# A nanobody against an Acidianus tRNA intron endonuclease protein

The target is a protein from the archaeon Acidianus that contains a tRNA intron endonuclease catalytic domain. The sequence used here may represent only one of its domains.

Target sequence: MTETKVEELLTKIMSSKISEKDLQELQAIYSNDKNFWNKISVVIDLRLRSKKAKISSKVDNLIYLYDSSGKVIGIVIIYNENEPLKINEIFKFIEIAKSSNVDAYLAIIDKYGDITYYNLSEVSLSKG

The binder is a nanobody of 112 residues, numbered sequentially like the target and not by an antibody scheme.

Starting binder sequence: EVQLVESGGGLVQAGGSLRLSCVASGIISGANPMAWYRQPPGNERDWVATIISRVALYADSVKGRFTVSRDNAKNTLYLQMNSLEPEDTATYYCWDYDNKIWGQGTLVTVSS

Here is the predicted structure of the unmutated complex.
Amino acid sequence: MTETKVEELLTKIMSSKISEKDLQELQAIYSNDKNFWNKISVVIDLRLRSKKAKISSKVDNLIYLYDSSGKVIGIVIIYNENEPLKINEIFKFIEIAKSSNVDAYLAIIDKYGDITYYNLSEVSLSKG
Amino acid sequence: EVQLVESGGGLVQAGGSLRLSCVASGIISGANPMAWYRQPPGNERDWVATIISRVALYADSVKGRFTVSRDNAKNTLYLQMNSLEPEDTATYYCWDYDNKIWGQGTLVTVSS
């Protein structure tokens, strides 16, 4: 199961108990996913901030946030600073969050590797 | 295109230190993990260290002696190697996980 294996490997990363074989395995799982390392980097950053985050295997470029009971409380979509924001995609993402009664977040990865999080649940955007 | 160029290798006595640099010639995202590998003479390329986001990961053989770091503003990956042993003799390569490219390597020789 890909989700279980990815979670196992992330646990090894966070505890500094990962081997080269594990890193190769992680890369092989997502060899055709252009957003793979962005997702891994955001999940690592969120976990370093003591958030319960997991990568979605069903929805591309999406991260789930959980509360202490295991309930999904938020979703995160990821963009690089050097990518144009696609407003229609952001609106669709906000609508998904509203229909699921969860918070919507946007994570922007800048050129220095810093990640900024925006809460989209309280944002109204105009279509361009 | 991204190209990686390692530098800082040389001859050093056992117990000594070296600092390796790997400079990228293109734009590399700071989220892109980068690694150091080494190839001892006559042997396969071995993993040394990886930095993902702000998490540094090490092979057991170098843990406590080597430190990987990066300066994203300079597109540079570093490897600080302390307490060098003859077994650390190798050509050291940097690896870019996202672009899947190697540098050309820098030779480190540790004399006993």

The site on the target is largely helical. It includes the hydrophobic Ile13, Leu23, Trp37, Ile44 and Leu48 and the polar Gln27, Ser41 and Asp45, with strand and loop residues from Ile109 to Ile115 alongside. All structures here are predicted, and every outcome rests on a score computed from them, not on measurement.

Each candidate carries one or more substitutions in the binder and is compared with the reference, the best design up to that point. Substitutions carry forward only when their candidate becomes the reference.

## CDR1 and CDR3 beside the site

Asn32 to Tyr, in CDR1, scores about level with the starting design. The asparagine has no stable partner, whereas the tyrosine lies against target Trp37 and hydrogen bonds to the backbone of target Lys34. These added contacts bring no clear benefit in this setting.

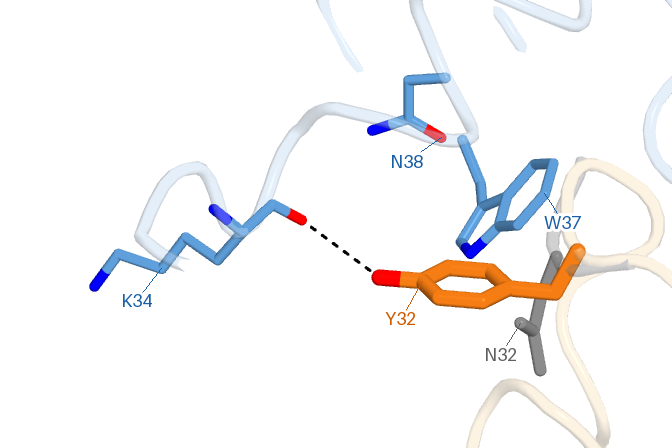
Asn32 to Tyr near target Lys34, Trp37 and Asn38, with the old side chain gray, the new one orange and target residues blue. The close-ups each come from a single predicted structure, whose polar contacts are dashed; the description keeps to bonds found in a majority of the models.

Asp98 to Glu, in CDR3, also leaves the score essentially unchanged. The extra methylene turns a glancing contact with target Trp37 into packing, but an acidic side chain probably offers an aromatic ring little.

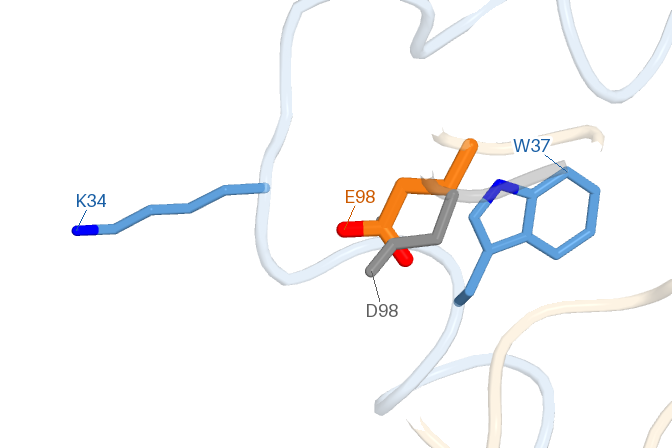
Asp98 to Glu beside target Lys34 and Trp37.

With Ile28 to Trp, in CDR1, the candidate is comparable to the reference. Both side chains only graze target Lys111. Binder Gly30 gains a backbone hydrogen bond to that lysine, while binder Leu57 loses contact with target Ile13.

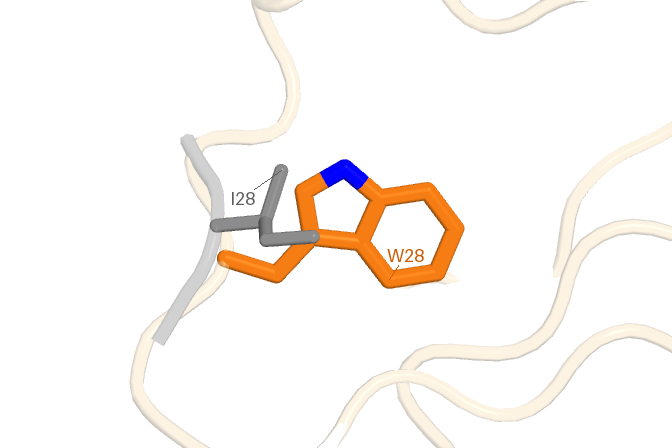
Ile28 to Trp, with no target residue near enough to be drawn.

## CDR2 and the surface around target Ser41 and Ile44

Three CDR2 substitutions together, Thr50 to Tyr, Arg54 to Asn and Val55 to Gln, are far inferior by the score. In the reference, Thr50 rests on target Leu23, Arg54 forms a salt bridge with target Asp45, and Val55 covers target Leu48. The candidate cannot be placed on the target with confidence. Crowding, the lost charge and a polar group on a hydrophobic surface are all plausible causes, and they cannot be separated.

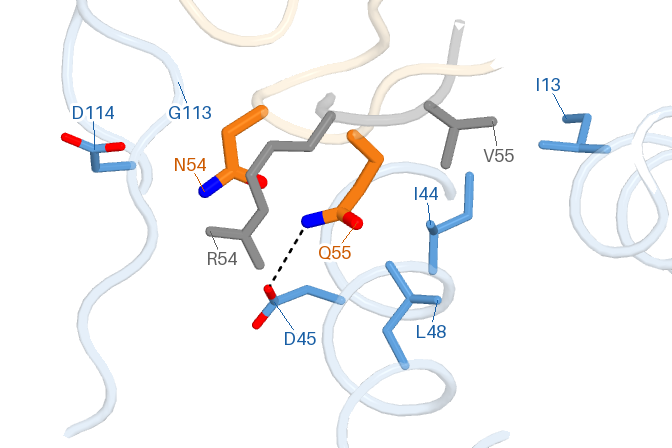
Arg54 to Asn and Val55 to Gln, with target residues including Ile44, Asp45, Leu48 and Asp114.

Ser53 to His, in CDR2, is superior by the score and becomes the reference. Serine contacts only target Ile44. Histidine keeps that contact, reaches target Ser41, Asp45 and Ile115, and hydrogen bonds to Asp45. The imidazole probably suits this mixed surface because it offers both a flat face for packing and a nitrogen that can donate to a carboxylate.

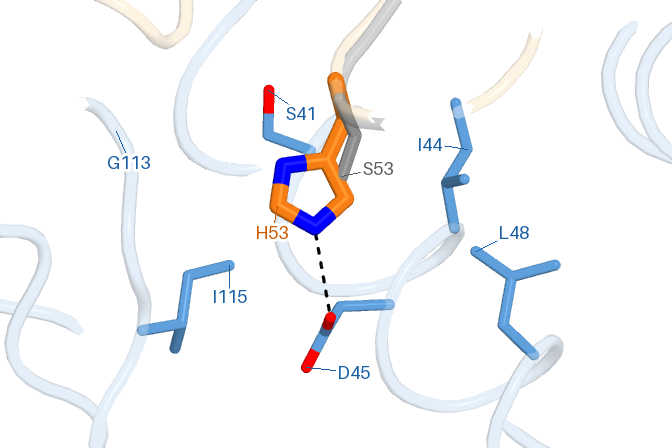
Ser53 to His among target Ser41, Ile44, Asp45 and Ile115.

Ala31 to Val, in CDR1, ties with this new reference and is not kept. The backbone hydrogen bond to target Ser41 persists, and the side chain now meets target Ser41, Ile109 and Gly113 where alanine met Asn38. Binder His53 loses its packing against target Ile44, which may offset the gain.

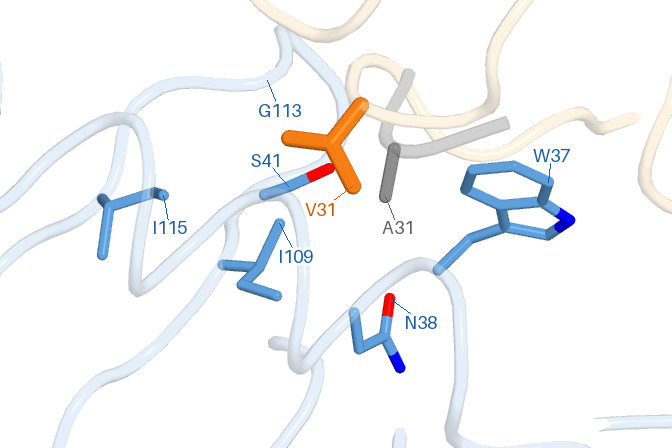
Ala31 to Val near target Asn38, Ser41, Ile109 and Gly113.

Combining Asn32 to Leu, Ile52 to Phe and His53 to Ser gives a candidate that is far inferior by the score. Leu32 finds no lasting partner. In CDR2, Phe52 extends from target Ile44 to Trp37 and Ile40, but Ser53 merely brushes target Gly113. Giving up the histidine's packing and hydrogen bond probably contributes, although the other substitutions may share the cost.

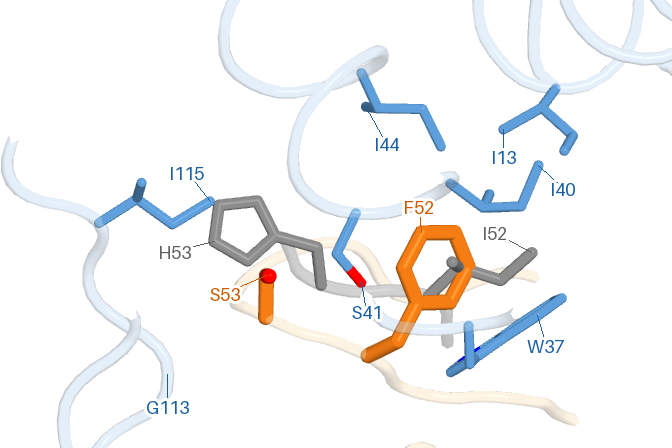
Ile52 to Phe and His53 to Ser, with target residues including Trp37, Ile40, Ser41, Ile44 and Ile115.

## Around target Trp37 and Gln27

Pro33 to Phe in CDR1, Ala56 to Trp in CDR2 and Tyr97 to Ile in CDR3 are together far inferior by the score. Phe33 adds target Ile40 to the existing Trp37 contact, and Trp56, like alanine, hardly reaches target Ser16. Ile97 still lies against target Gln27 and Trp37 but lacks the backbone hydrogen bond to Gln27. Binder Ala31 also loses its bond to target Ser41, and framework Asn72 and Ala73 lose their contacts with target Tyr112, suggesting a disturbance well beyond the substituted positions.

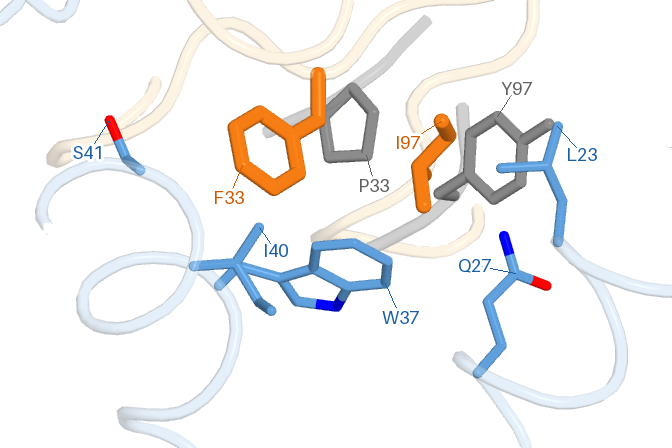
Tyr97 to Ile and Pro33 to Phe near target Leu23, Gln27, Trp37 and Ile40.

Asn32 to Tyr, now tested in the presence of His53, is on a par with the reference. The ring packs against target Trp37, which asparagine only skims, but makes no hydrogen bond to target Lys34. Binder Ile52 gains contact with target Trp37, while binder Tyr97 loses both that contact and its bond to target Gln27.

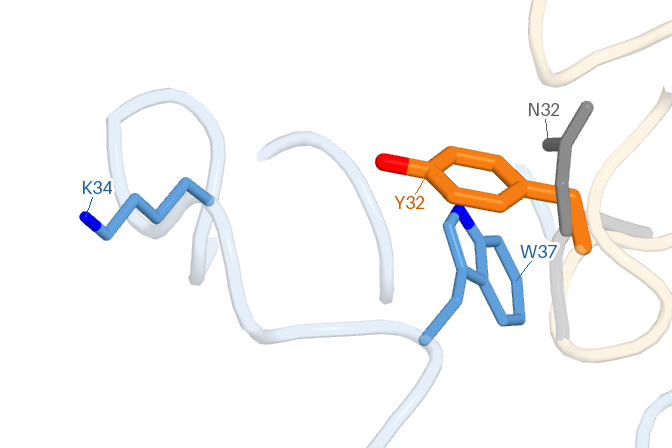
Asn32 to Tyr beside target Lys34 and Trp37.

When Asn32 to Tyr is joined by Leu57 to Val in CDR2 and Tyr97 to Leu, the candidate is superior by the score, and all three enter the reference. Tyr32 packs against target Lys34 and Trp37 and bonds to the Lys34 backbone. The shorter Val57 keeps target Ile13 and Ile18 but leaves Ser16. Leu97 gives up the backbone bond to target Gln27, retains packing on Gln27 and Trp37, and adds target Ser31.

Elsewhere, binder Ile52 reaches target Trp37, binder Val55 reaches target Met14, and binder Lys100 bonds to the backbone of target Ser31. The two smaller side chains may let the loops settle more closely, but no single substitution can be credited.

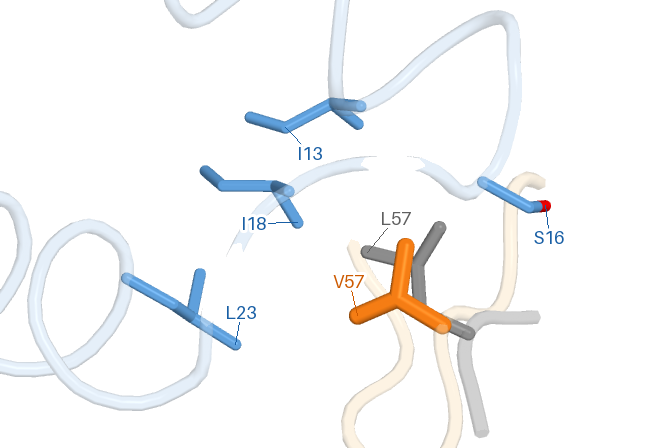
Leu57 to Val near target Ile13, Ser16, Ile18 and Leu23.

## The CDR1 loop

Ala31 to Arg is inferior by the score. Arginine reaches target Ile109 and hydrogen bonds to target Asn80, replacing alanine's backbone bond to target Ser41. Binder Val57 separates from target Ile13, and binder Lys100 from target Ser31. The long, charged side chain appears to gain an outlying bond at the expense of the wider fit.

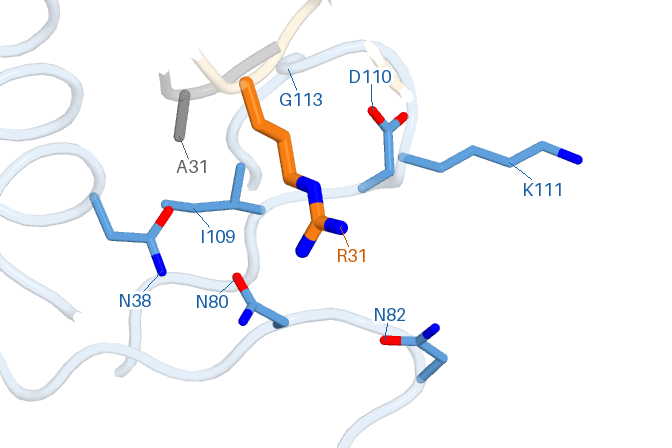
Ala31 to Arg, with target residues including Asn38, Asn80 and Ile109.

Pro33 to Ile proves far inferior by the score, although both residues pack against target Trp37. The losses fall on its neighbors: binder Ala31 no longer bonds to target Ser41, and binder Tyr32 lets go of target Lys34. Proline restricts the backbone, so it probably holds CDR1 in a shape that presents those residues well.

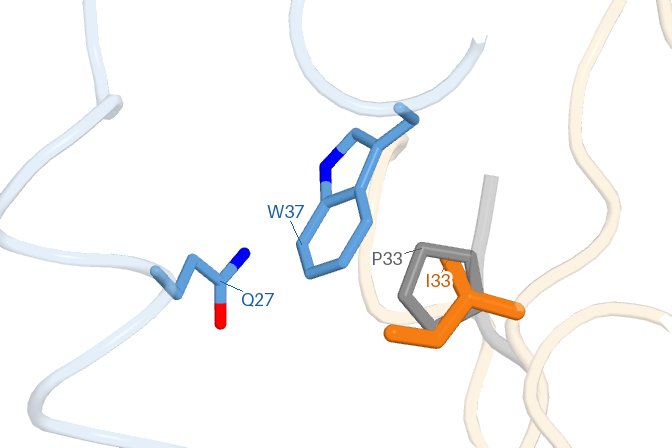
Pro33 to Ile beside target Gln27 and Trp37.

Tyr32 to Phe removes only a hydroxyl, yet by the score it is far inferior. Phenylalanine keeps none of tyrosine's contacts with target Lys34 and Trp37, and binder Ala31 loses its bond to target Ser41. New hydrogen bonds elsewhere, such as framework Tyr37 to target Glu20, do not compensate. The hydroxyl probably anchors the ring at the target Lys34 backbone. That role seems specific to this reference, since tyrosine and asparagine score alike in the earlier backgrounds.

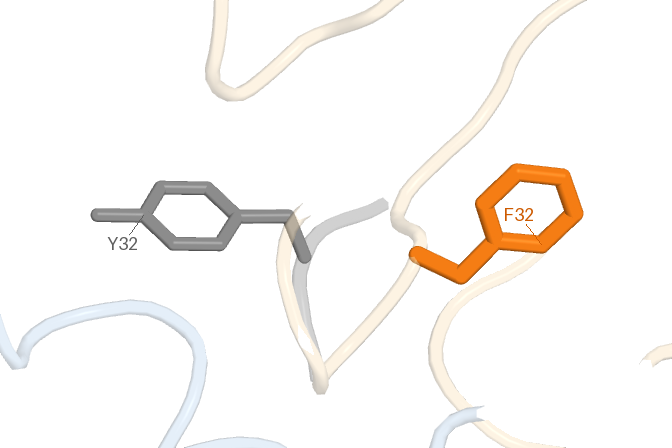
Tyr32 to Phe, with the old binder laid onto the new pose and no target residue close enough to be drawn.

The set Ala31 to Leu, Tyr32 to Trp and Pro33 to Phe is likewise far inferior by the score. The binder shifts on the target. Leu31 has no consistent contact, Trp32 lies against target Gly113 instead of Lys34 and Trp37, and Phe33 remains on target Trp37. Binder His53 also loses target Ser41. Three larger side chains in a row may be more than this loop can accommodate.

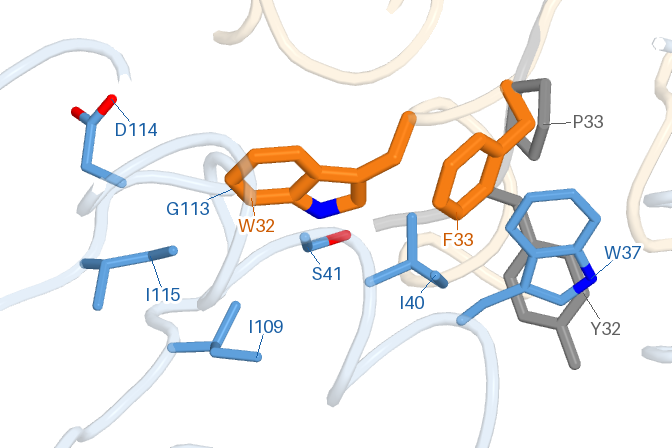
Tyr32 to Trp and Pro33 to Phe, with target residues including Trp37, Ile40, Ser41 and Gly113.

For Ile28 to Gln, the result is far inferior by the score. Isoleucine only grazes target Lys111 and glutamine has no regular partner, so direct contacts do not explain the size of the drop. Binder Tyr32, however, loses its hold on target Lys34 and Trp37. Since tryptophan is tolerated at position 28 in the starting design, a hydrophobic residue here may support the loop itself.

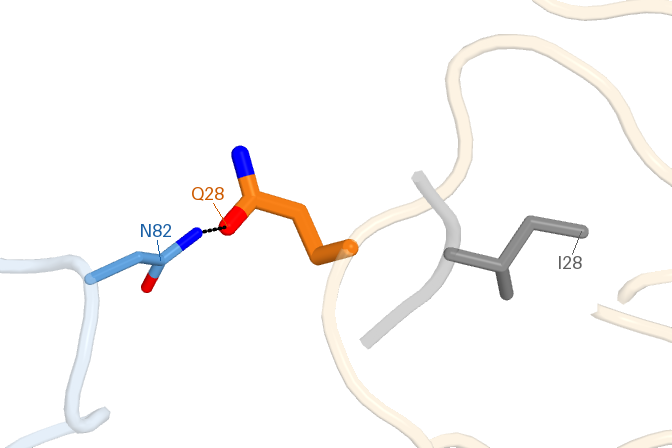
Ile28 to Gln near target Asn82, with the old binder laid onto the new pose.

Tyr32 to Lys yields a far inferior score as well. Lysine scarcely meets target Trp37 and loses both the packing and the hydrogen bond at target Lys34, while binder Leu97 and Lys100 lose contacts with target Ser31. A flexible, positive side chain is probably a poor replacement for a rigid ring, especially beside another lysine.

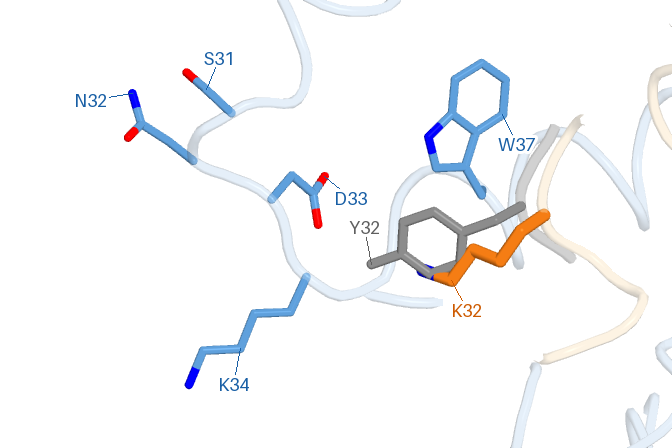
Tyr32 to Lys, with target residues including Asp33, Lys34 and Trp37.

## Nonpolar contacts of CDR1 and CDR2

A candidate with Ala31 to Tyr, Pro33 to Val and Val57 to Leu is far inferior by the score. The binder adopts a shifted position, with Tyr31 against target Tyr112 and no longer bonded to target Ser41. Val33 stays on target Trp37, but binder Tyr32 moves from target Lys34 toward Asn38, Ser41 and Ile109. Leu57 keeps target Ile18 and trades Ile13 for Ser16 and Leu23. The outcome fits a need for proline at 33 and a compact residue at 31, without isolating either.

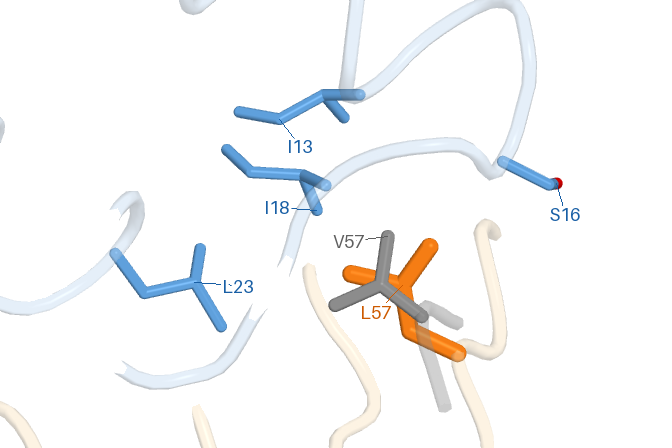
Val57 to Leu near target Ile13, Ser16, Ile18 and Leu23.

Ala31 to Val, applied to the present reference, is superior by the score and is adopted. Valine preserves the backbone bond to target Ser41 and packs against target Lys34, Trp37, Ser41 and Ile109, while binder Pro33 gains contact with target Gln27. Its two methyl groups seem to fill space without displacing the loop. The same substitution is neutral before Tyr32, Val57 and Leu97 are present, so its value appears to depend on the surrounding residues.

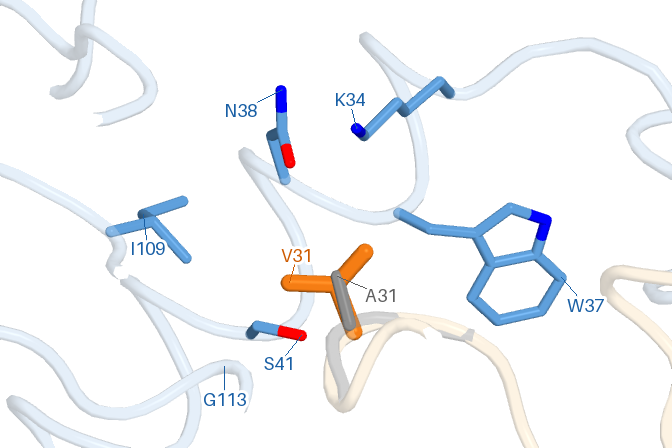
Ala31 to Val among target Lys34, Trp37, Ser41 and Ile109.

Ile52 to Ser is far inferior by the score. Isoleucine spans target Ile13, Trp37 and Ile44, whereas the serine candidate has no reliably predicted position on the target. A small, polar side chain probably leaves this hydrophobic patch unfilled.

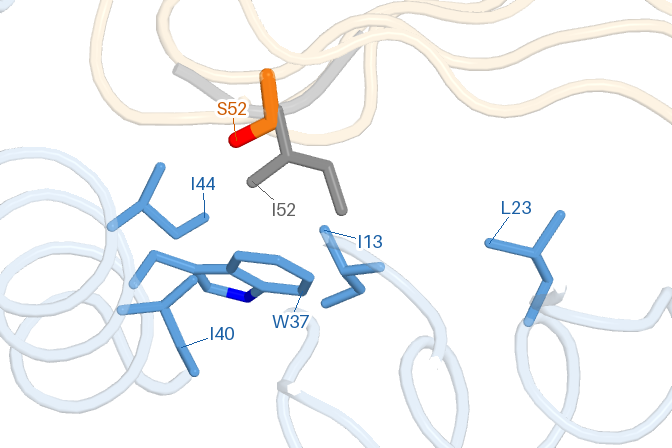
Ile52 to Ser, with target residues including Ile13, Trp37, Ile40 and Ile44.

## The resulting interface

The best design carries Ala31 to Val, Asn32 to Tyr, Ser53 to His, Leu57 to Val and Tyr97 to Leu. It is far superior to the starting design by the score, and its interface is predicted with confidence, although actual binding remains unknown.

Final binder sequence: EVQLVESGGGLVQAGGSLRLSCVASGIISGVYPMAWYRQPPGNERDWVATIIHRVAVYADSVKGRFTVSRDNAKNTLYLQMNSLEPEDTATYYCWDLDNKIWGQGTLVTVSS

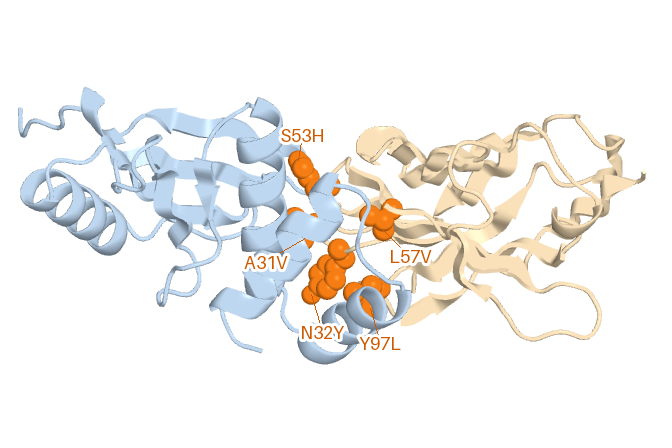
The whole final complex, with the target pale blue, the binder pale orange and the side chains that differ from the start as orange spheres.

The predictions favor a binder that covers the hydrophobic surface of target Ile13, Trp37 and Ile44 and forms hydrogen bonds around it. In CDR2, this means a nonpolar residue such as isoleucine at 52, and histidine at 53 to pack and bond to target Asp45. In CDR1, it means a compact valine at 31 with its backbone bonded to target Ser41, tyrosine at 32 reaching the target Lys34 backbone, proline at 33 against target Trp37, and a hydrophobic residue at 28.

Binder Val57 against target Ile13 and Ile18, and binder Leu97 against target Gln27, Ser31 and Trp37, are favored only as part of a combination. Binder Thr50, Arg54 and Val55 also contribute modelled contacts, with the arginine paired to target Asp114 in the final design, but their individual importance is untested.

The predictions argue against long or bulky residues at binder position 31, replacing Tyr32 or Pro33 once this arrangement is in place, and polar residues at 28 or 52. They favor added contacts chiefly when the existing fit of CDR1 and CDR2 is preserved.